# Minibinder mutations at a helix-and-strand surface of RelE

The binder covered a surface of the addiction module toxin RelE from Clostridia formed by an N-terminal strand, the helices that follow it and the edge of a C-terminal helix. The design was a 64-residue minibinder that laid two helices across this surface.

Target sequence: MSYQINFVPEALNDIKKLDHSIHPQIFKGIQKVSQNPVSIYQGGYGKPLGNKDGANLTGLFKIKFRGIGIRVVYSIEEHNGIMNIIIVSVRADNQVYQEAASRRTKHGL

Starting binder: DEEEEVREGLLFLLKIILSQIAQIIRRSRERGEPLTEKERRQIKSNMEIAKEVIKELKELEESQ

Folding the sequences together gives this model.
């Protein structure tokens, strides 16, 4: 069941700041996950984030692009079939996860 | 060609932004209802980023 992909504005800016040659690879990976972005525990591609380093990350998922060192954090709206891309980063530390939680709250995701 | 890679990346990003705007409009049409306030804000935000991308594309061409 394919979900519609939506990038929050900050995630579009994240991508714009990255090396432009890798944009298609990031999108292709996101597109693949969008075909079934629910939790791997429900049979999907989604790797859930738990609460980490004081941030509430329940309901958020990650995609790792190991070959290019990129991490993507997303949420889903199952009732609407929407996959929301919240952050795209070369980092996978507490600051990135705190920022993802902040962006999620800002956009009601 | 670094310049060509930058242009291709910016064009790809612009395609994503315009696709998102089109999807919002399509969903409104499928509902048979006007755009919601949230949808209008989403379109505005996407348009602002698209304008920045277009400006960067113009600057790239003018540097040639």

All structures and binding effects described here were computed, and none was measured. Each round mutated the current lead, the best design up to that point, and was compared with it.

## The rim and the Phe27 patch

Round 1 changed arginine 27 to valine and asparagine 46 to glycine, and predicted binding came out about equal to that of the starting design. Val27 gave up a hydrogen bond to target Gln4, Gly46 lost a faint contact with target Leu12, and binder Leu13 picked up target His23. Neither original side chain appeared essential, but the starting design remained the lead.

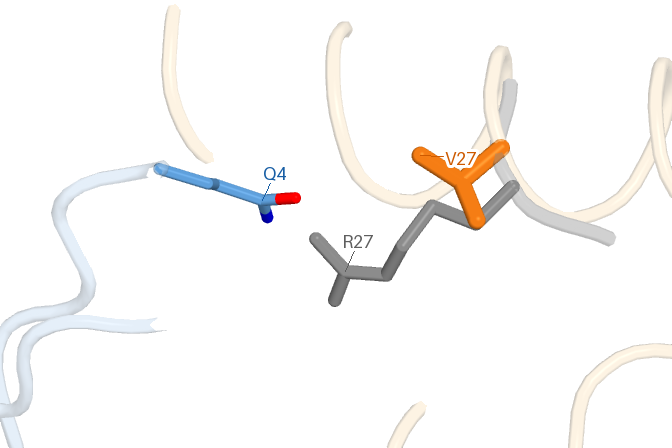
Arginine 27 to valine beside target Gln4, with the old side chain gray, the new one orange and target residues blue. These views use one predicted model apiece and draw its polar contacts as dashes; the text counts only contacts that most of the models share.

With leucine 10 to phenylalanine and glutamate 52 to lysine in round 2, predicted binding weakened. Leu10 had rested on target His20, and Glu52 had grazed target Asn13 and Lys16. The variant could not be placed reliably, perhaps because of the bulkier ring or repulsion between the two lysines.

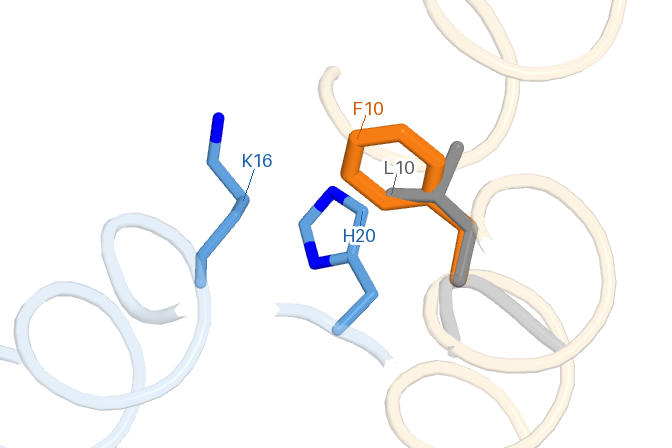
Leucine 10 to phenylalanine near target Lys16 and His20, with the variant overlaid on the earlier pose.

The round 3 variant, phenylalanine 12 to leucine with glutamine 20 to methionine, performed worse than the current lead in the prediction. Phe12 had covered target His23, Pro24 and Phe27, while Gln20 had hydrogen-bonded to the backbone of target Phe7, which methionine's side chain could not be expected to do. No dependable binding arrangement emerged.

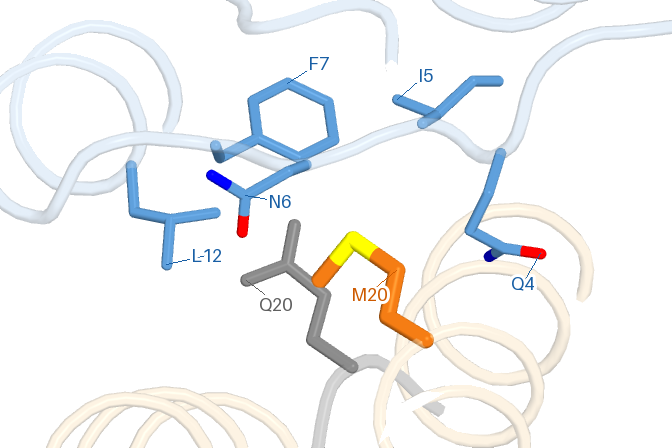
Glutamine 20 to methionine beside target Gln4, Ile5, Asn6, Phe7 and Leu12.

Round 4 combined glutamate 5 to histidine, phenylalanine 12 to tyrosine and glutamate 56 to glutamine, which was highly detrimental to modelled binding. Glu5 had only brushed the target, but Tyr12 added a hydroxyl at a largely nonpolar patch, and Gln56 lacked the charge for the salt bridge to target Lys16. Either might explain why the binder's placement became uncertain.

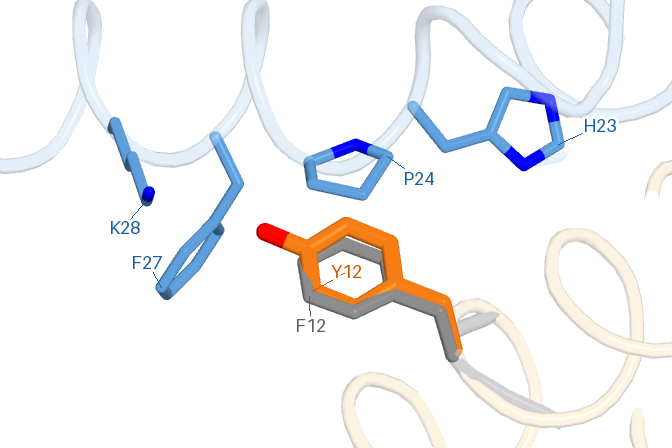
Phenylalanine 12 to tyrosine near target His23, Pro24, Phe27 and Lys28, with the variant overlaid on the earlier pose.

## The N-terminal strand and adjoining helices

Once valine 6 to aspartate and glutamine 42 to leucine were made in round 5, the binder was expected to grip more tightly. Leu42 packed on target Pro9, where glutamine had made no lasting contact. Asp6 still touched target His20, although it lay near the like-charged target Asp19. Binder Glu52 also settled against target Lys16, and binder Glu56 hydrogen-bonded to target His20. The nonpolar contact with proline was a plausible but unisolated source of the gain. This variant became the current lead.

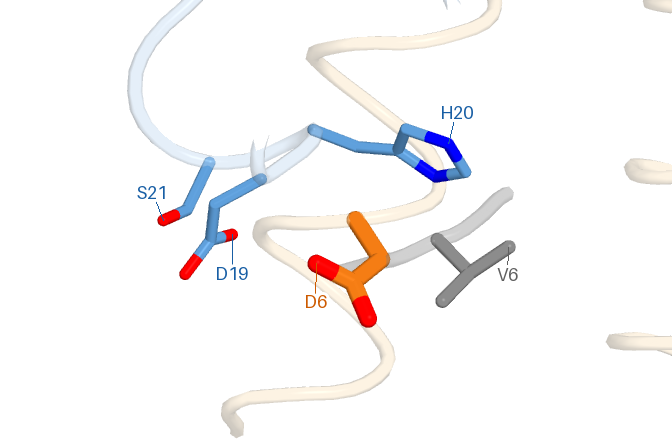
Valine 6 to aspartate beside target Asp19, His20 and Ser21.

In round 6, glutamate 5 to lysine, arginine 27 to lysine and asparagine 46 to arginine probably lowered affinity sharply, according to the model. Lys5 stayed on target Ser21, Lys27 hydrogen-bonded to target Gln4, and Arg46 bonded to target Asn6 and the Phe7 backbone. However, binder Leu42 left target Pro9, and the new polar bonds may not have repaid that loss.

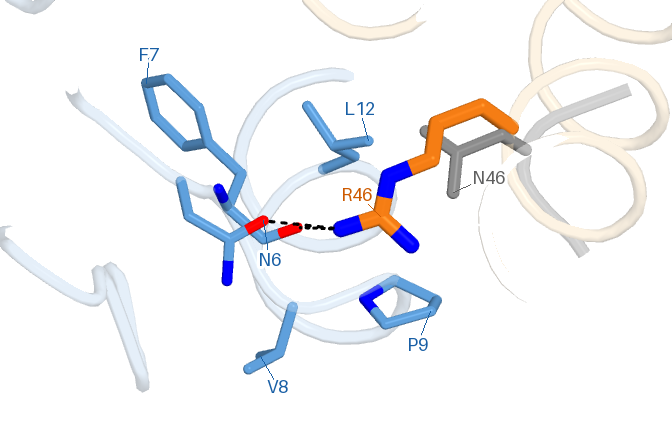
Asparagine 46 to arginine among target Asn6, Phe7, Val8, Pro9 and Leu12.

With glutamine 20 to methionine alone in round 7, predicted binding came out weaker. Methionine packed on target Ile5 and Phe7 but lost the backbone hydrogen bond. Binder Ile16 also left target Phe7, and binder Gln23 lost its bond to target Gln4. Despite some new contacts elsewhere, the result suggested that the target strand needed a polar partner here.

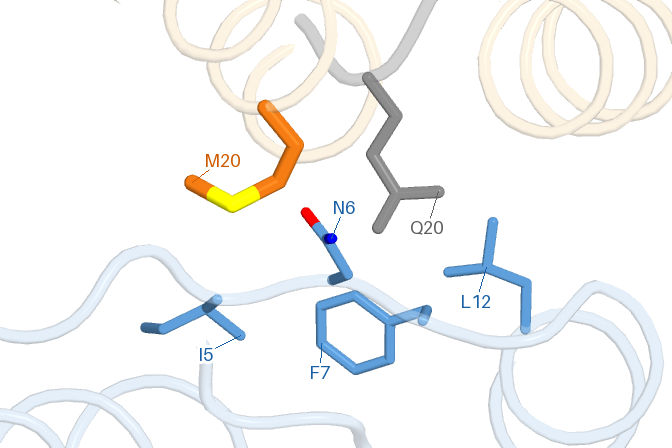
Glutamine 20 to methionine against target Ile5, Asn6, Phe7 and Leu12.

Round 8 introduced isoleucine 16 to alanine and glutamine 23 to asparagine, and modelled binding declined. Ile16 had bridged target Phe7 and Phe27, whereas the small alanine reached only Phe27. The shorter Asn23 still touched target Gln4 but no longer hydrogen-bonded to it.

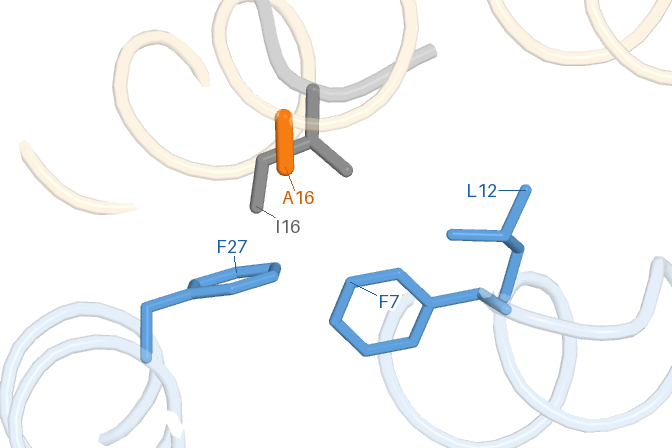
Isoleucine 16 to alanine near target Phe7, Leu12 and Phe27.

Against the target, the isoleucine 49 to aspartate variant of round 9 was predicted to perform far worse than the current lead. Ile49 had lain on target Pro9, Leu12 and Asn13, and its replacement left no credible placement. Burying a carboxylate on this mostly nonpolar surface was probably costly.

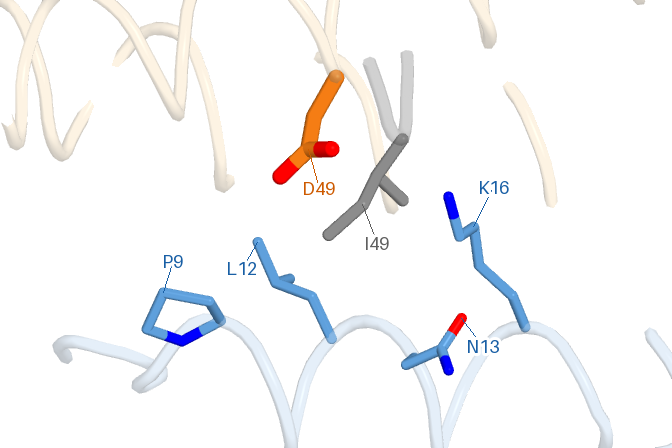
Isoleucine 49 to aspartate near target Pro9, Leu12, Asn13 and Lys16.

In round 10, glycine 9 to methionine with lysine 38 to leucine was strongly detrimental to computed binding, and the binder's position became unresolved. Lys38 had only skimmed target His107. The Gly9 backbone had hydrogen-bonded to target His23, a close approach that may have left no room for a long side chain.

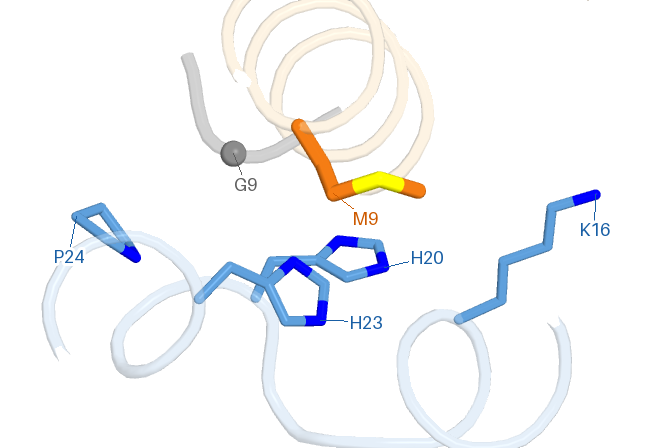
Glycine 9 to methionine near target Lys16, His20, His23 and Pro24.

Once glutamine 20 to phenylalanine was made in round 11, the expected grip was much looser, with no reliable placement. Like methionine, the ring could not supply the bond to the backbone of target Phe7, and its rigid bulk may also have crowded the strand.

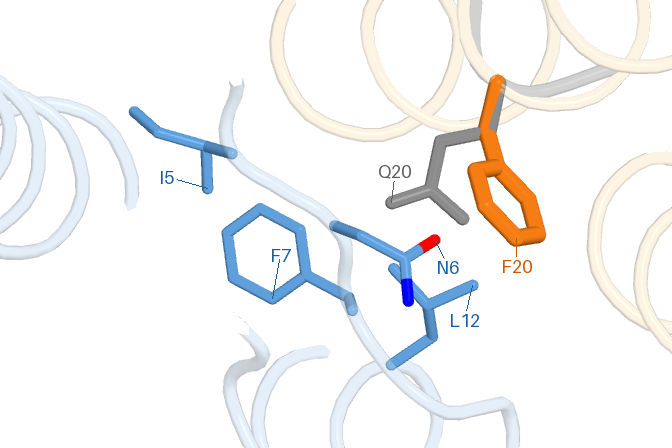
Glutamine 20 to phenylalanine near target Ile5, Asn6, Phe7 and Leu12, with the variant overlaid on the earlier pose.

By the model's estimate, glutamine 23 to asparagine alone in round 12 probably left affinity unaltered. Asn23 scarcely reached target Gln4, while binder Gln20 gained contact with target Asn6. The bond to Gln4 thus seemed dispensable, pointing to Ala16 as the main liability in round 8. The round 5 design remained the lead.

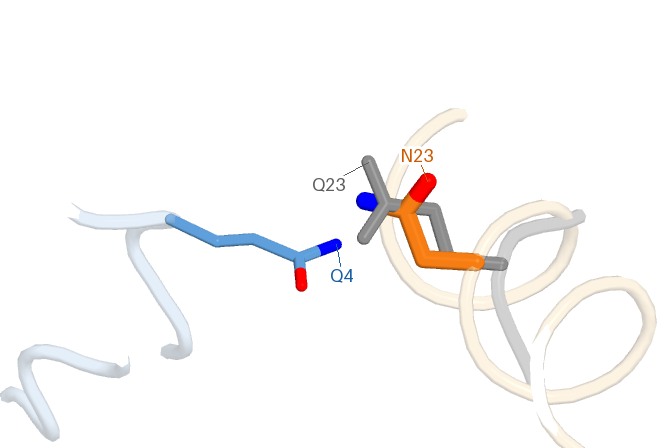
Glutamine 23 to asparagine beside target Gln4.

## The His107 edge and the Lys16 face

With glutamate 5 to arginine, phenylalanine 12 to valine and lysine 38 to tyrosine in round 13, predicted binding came out far stronger. Tyr38 packed on target His107 and hydrogen-bonded to it, where lysine had made only a glancing contact. Arg5 stayed on target Ser21, and the smaller Val12 kept target Phe27 but not Pro24. Their separate contributions could not be read from this round, and all three were carried forward.

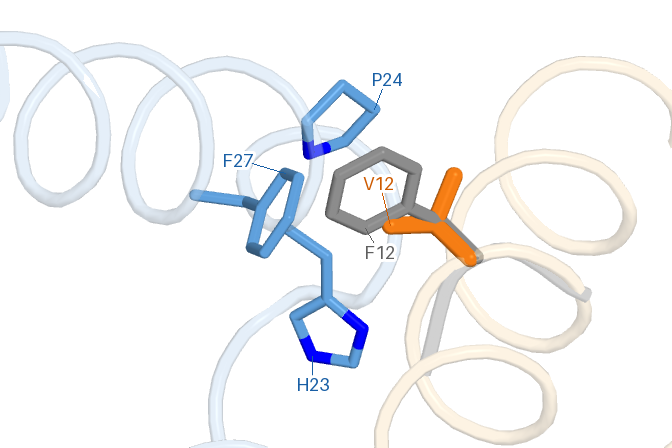
Phenylalanine 12 to valine beside target His23, Pro24 and Phe27.

Round 14 brought leucine 13 to phenylalanine, arginine 26 to aspartate and glutamate 52 to arginine, and modelled binding weakened greatly, leaving the placement uncertain. Arg26 had no stable target contact. Leu13 and Glu52 had both packed on target Lys16, the latter through a salt bridge as well, so crowding and charge reversal were both possible causes.

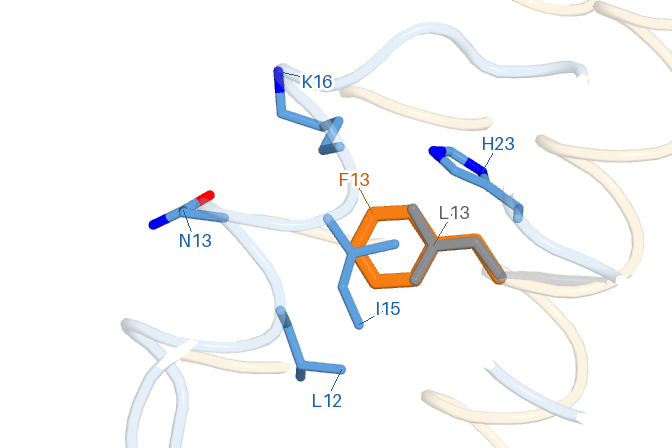
Leucine 13 to phenylalanine near target Leu12, Asn13, Ile15, Lys16 and His23, with the variant overlaid on the earlier pose.

The round 15 variant, with leucine 10 to glutamine, arginine 26 to tyrosine and glutamate 52 to tyrosine, fared far worse than the current lead in the prediction. It replaced a nonpolar partner of target His20 and removed a negative charge beside target Lys16. No trustworthy arrangement was found, and no single mutation could be blamed.

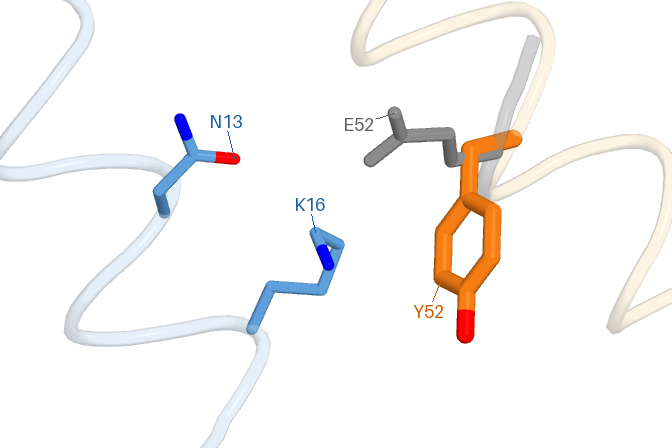
Glutamate 52 to tyrosine near target Asn13 and Lys16.

In round 16, glutamate 52 to phenylalanine alone was very detrimental to predicted binding. The ring packed on target Leu12, Lys16 and His23, but the salt bridge disappeared and the binder shifted. Although new contacts formed, binder Val12, Leu13 and Ile16 came off target Phe27, Lys16 and Phe7, respectively. Glutamate may have helped hold the binder in register, consistent with the setbacks in every round that replaced it.

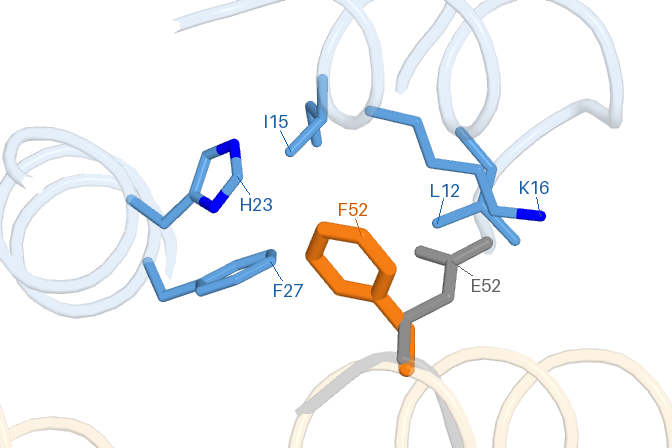
Glutamate 52 to phenylalanine among target Leu12, Ile15, Lys16, His23 and Phe27, with the old binder overlaid on the new pose.

Once tyrosine 38 to phenylalanine was made in round 17, the binder was expected to hold far more loosely. Removing just the hydroxyl eliminated the hydrogen bond to target His107 and most of the packing there. The hydroxyl apparently secured the ring, suggesting that Tyr38 contributed to the round 13 gain.

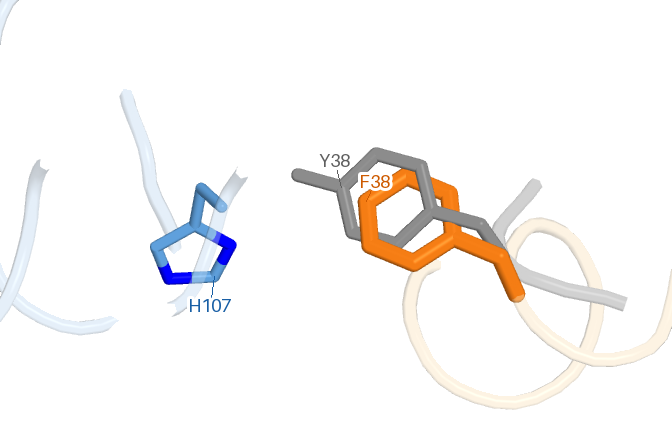
Tyrosine 38 to phenylalanine beside target His107.

## The surfaces around Pro24 and Pro9

In round 18, glutamate 8 to arginine probably boosted affinity, as judged by the model. Glu8 had touched target Pro24, whereas Arg8 made no persistent target contact, so the contacts did not explain the gain. The variant became the current lead.

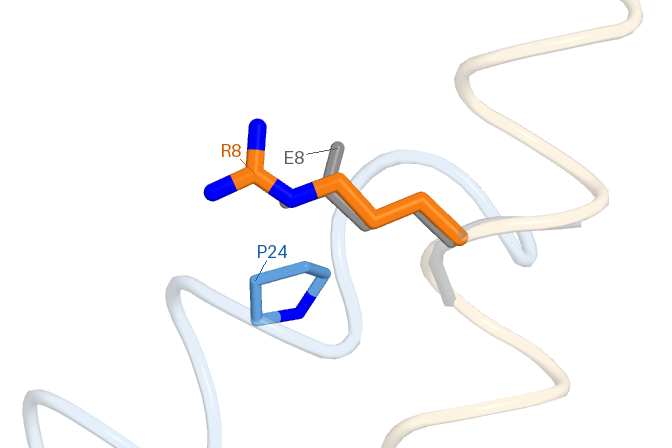
Glutamate 8 to arginine near target Pro24.

With asparagine 46 to phenylalanine in round 19, predicted binding came out stronger. Asparagine had hardly reached target Pro9 and Leu12, but the ring packed on both and on target Val8. Binder Gln20 added a bond to the backbone of target Ile5, while binder Arg5 and Ile49 lost target Ser21 and Leu12, respectively. A large nonpolar side chain probably filled this patch better than the glycine or arginine tried earlier, and the mutation was kept.

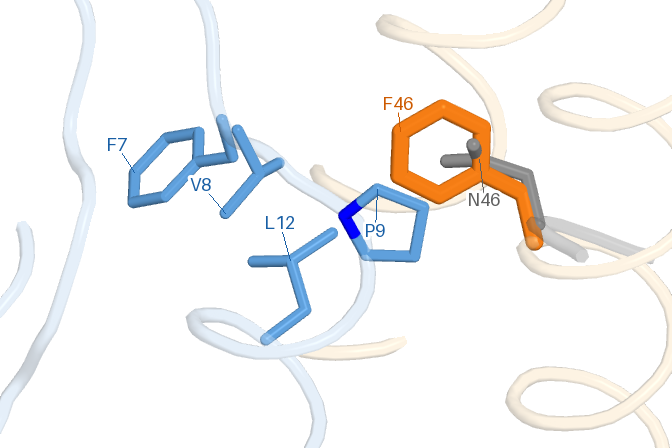
Asparagine 46 to phenylalanine against target Phe7, Val8, Pro9 and Leu12.

## The interface as a whole

The round 19 design was the best overall, with a confidently modelled interface and far stronger predicted binding than the start. It carried Arg5, Asp6, Arg8, Val12, Tyr38, Leu42 and Phe46.

Final binder: DEEERDRRGLLVLLKIILSQIAQIIRRSRERGEPLTEYERRLIKSFMEIAKEVIKELKELEESQ

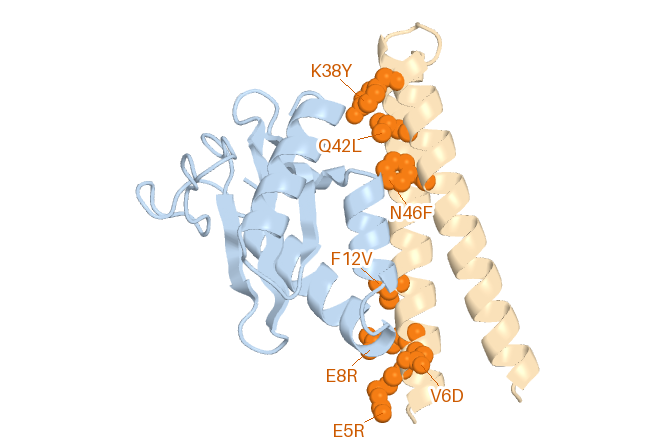
The final complex, with the target pale blue, the binder pale orange and side chains that differ from the start shown as orange spheres.

The predictions favored nonpolar side chains over the target's Val8, Pro9 and Leu12, supplied by binder Leu42, Phe46 and Ile49, with binder Ile16 bridging target Phe7 and Phe27. They also favored three polar partners: binder Gln20 for the strand backbone, Tyr38 for target His107 and Glu52 for target Lys16. Arginine was preferred to glutamate at binder position 8 for unclear reasons, while hydrogen bonds to target Gln4 mattered little.

On less direct evidence from combined mutations, the predictions supported keeping binder Gly9, Leu10, Leu13 and Glu56. They argued most clearly against a negative charge at binder position 49 and against replacing the polar groups at 20, 38 or 52 with nonpolar side chains, even where those added packing.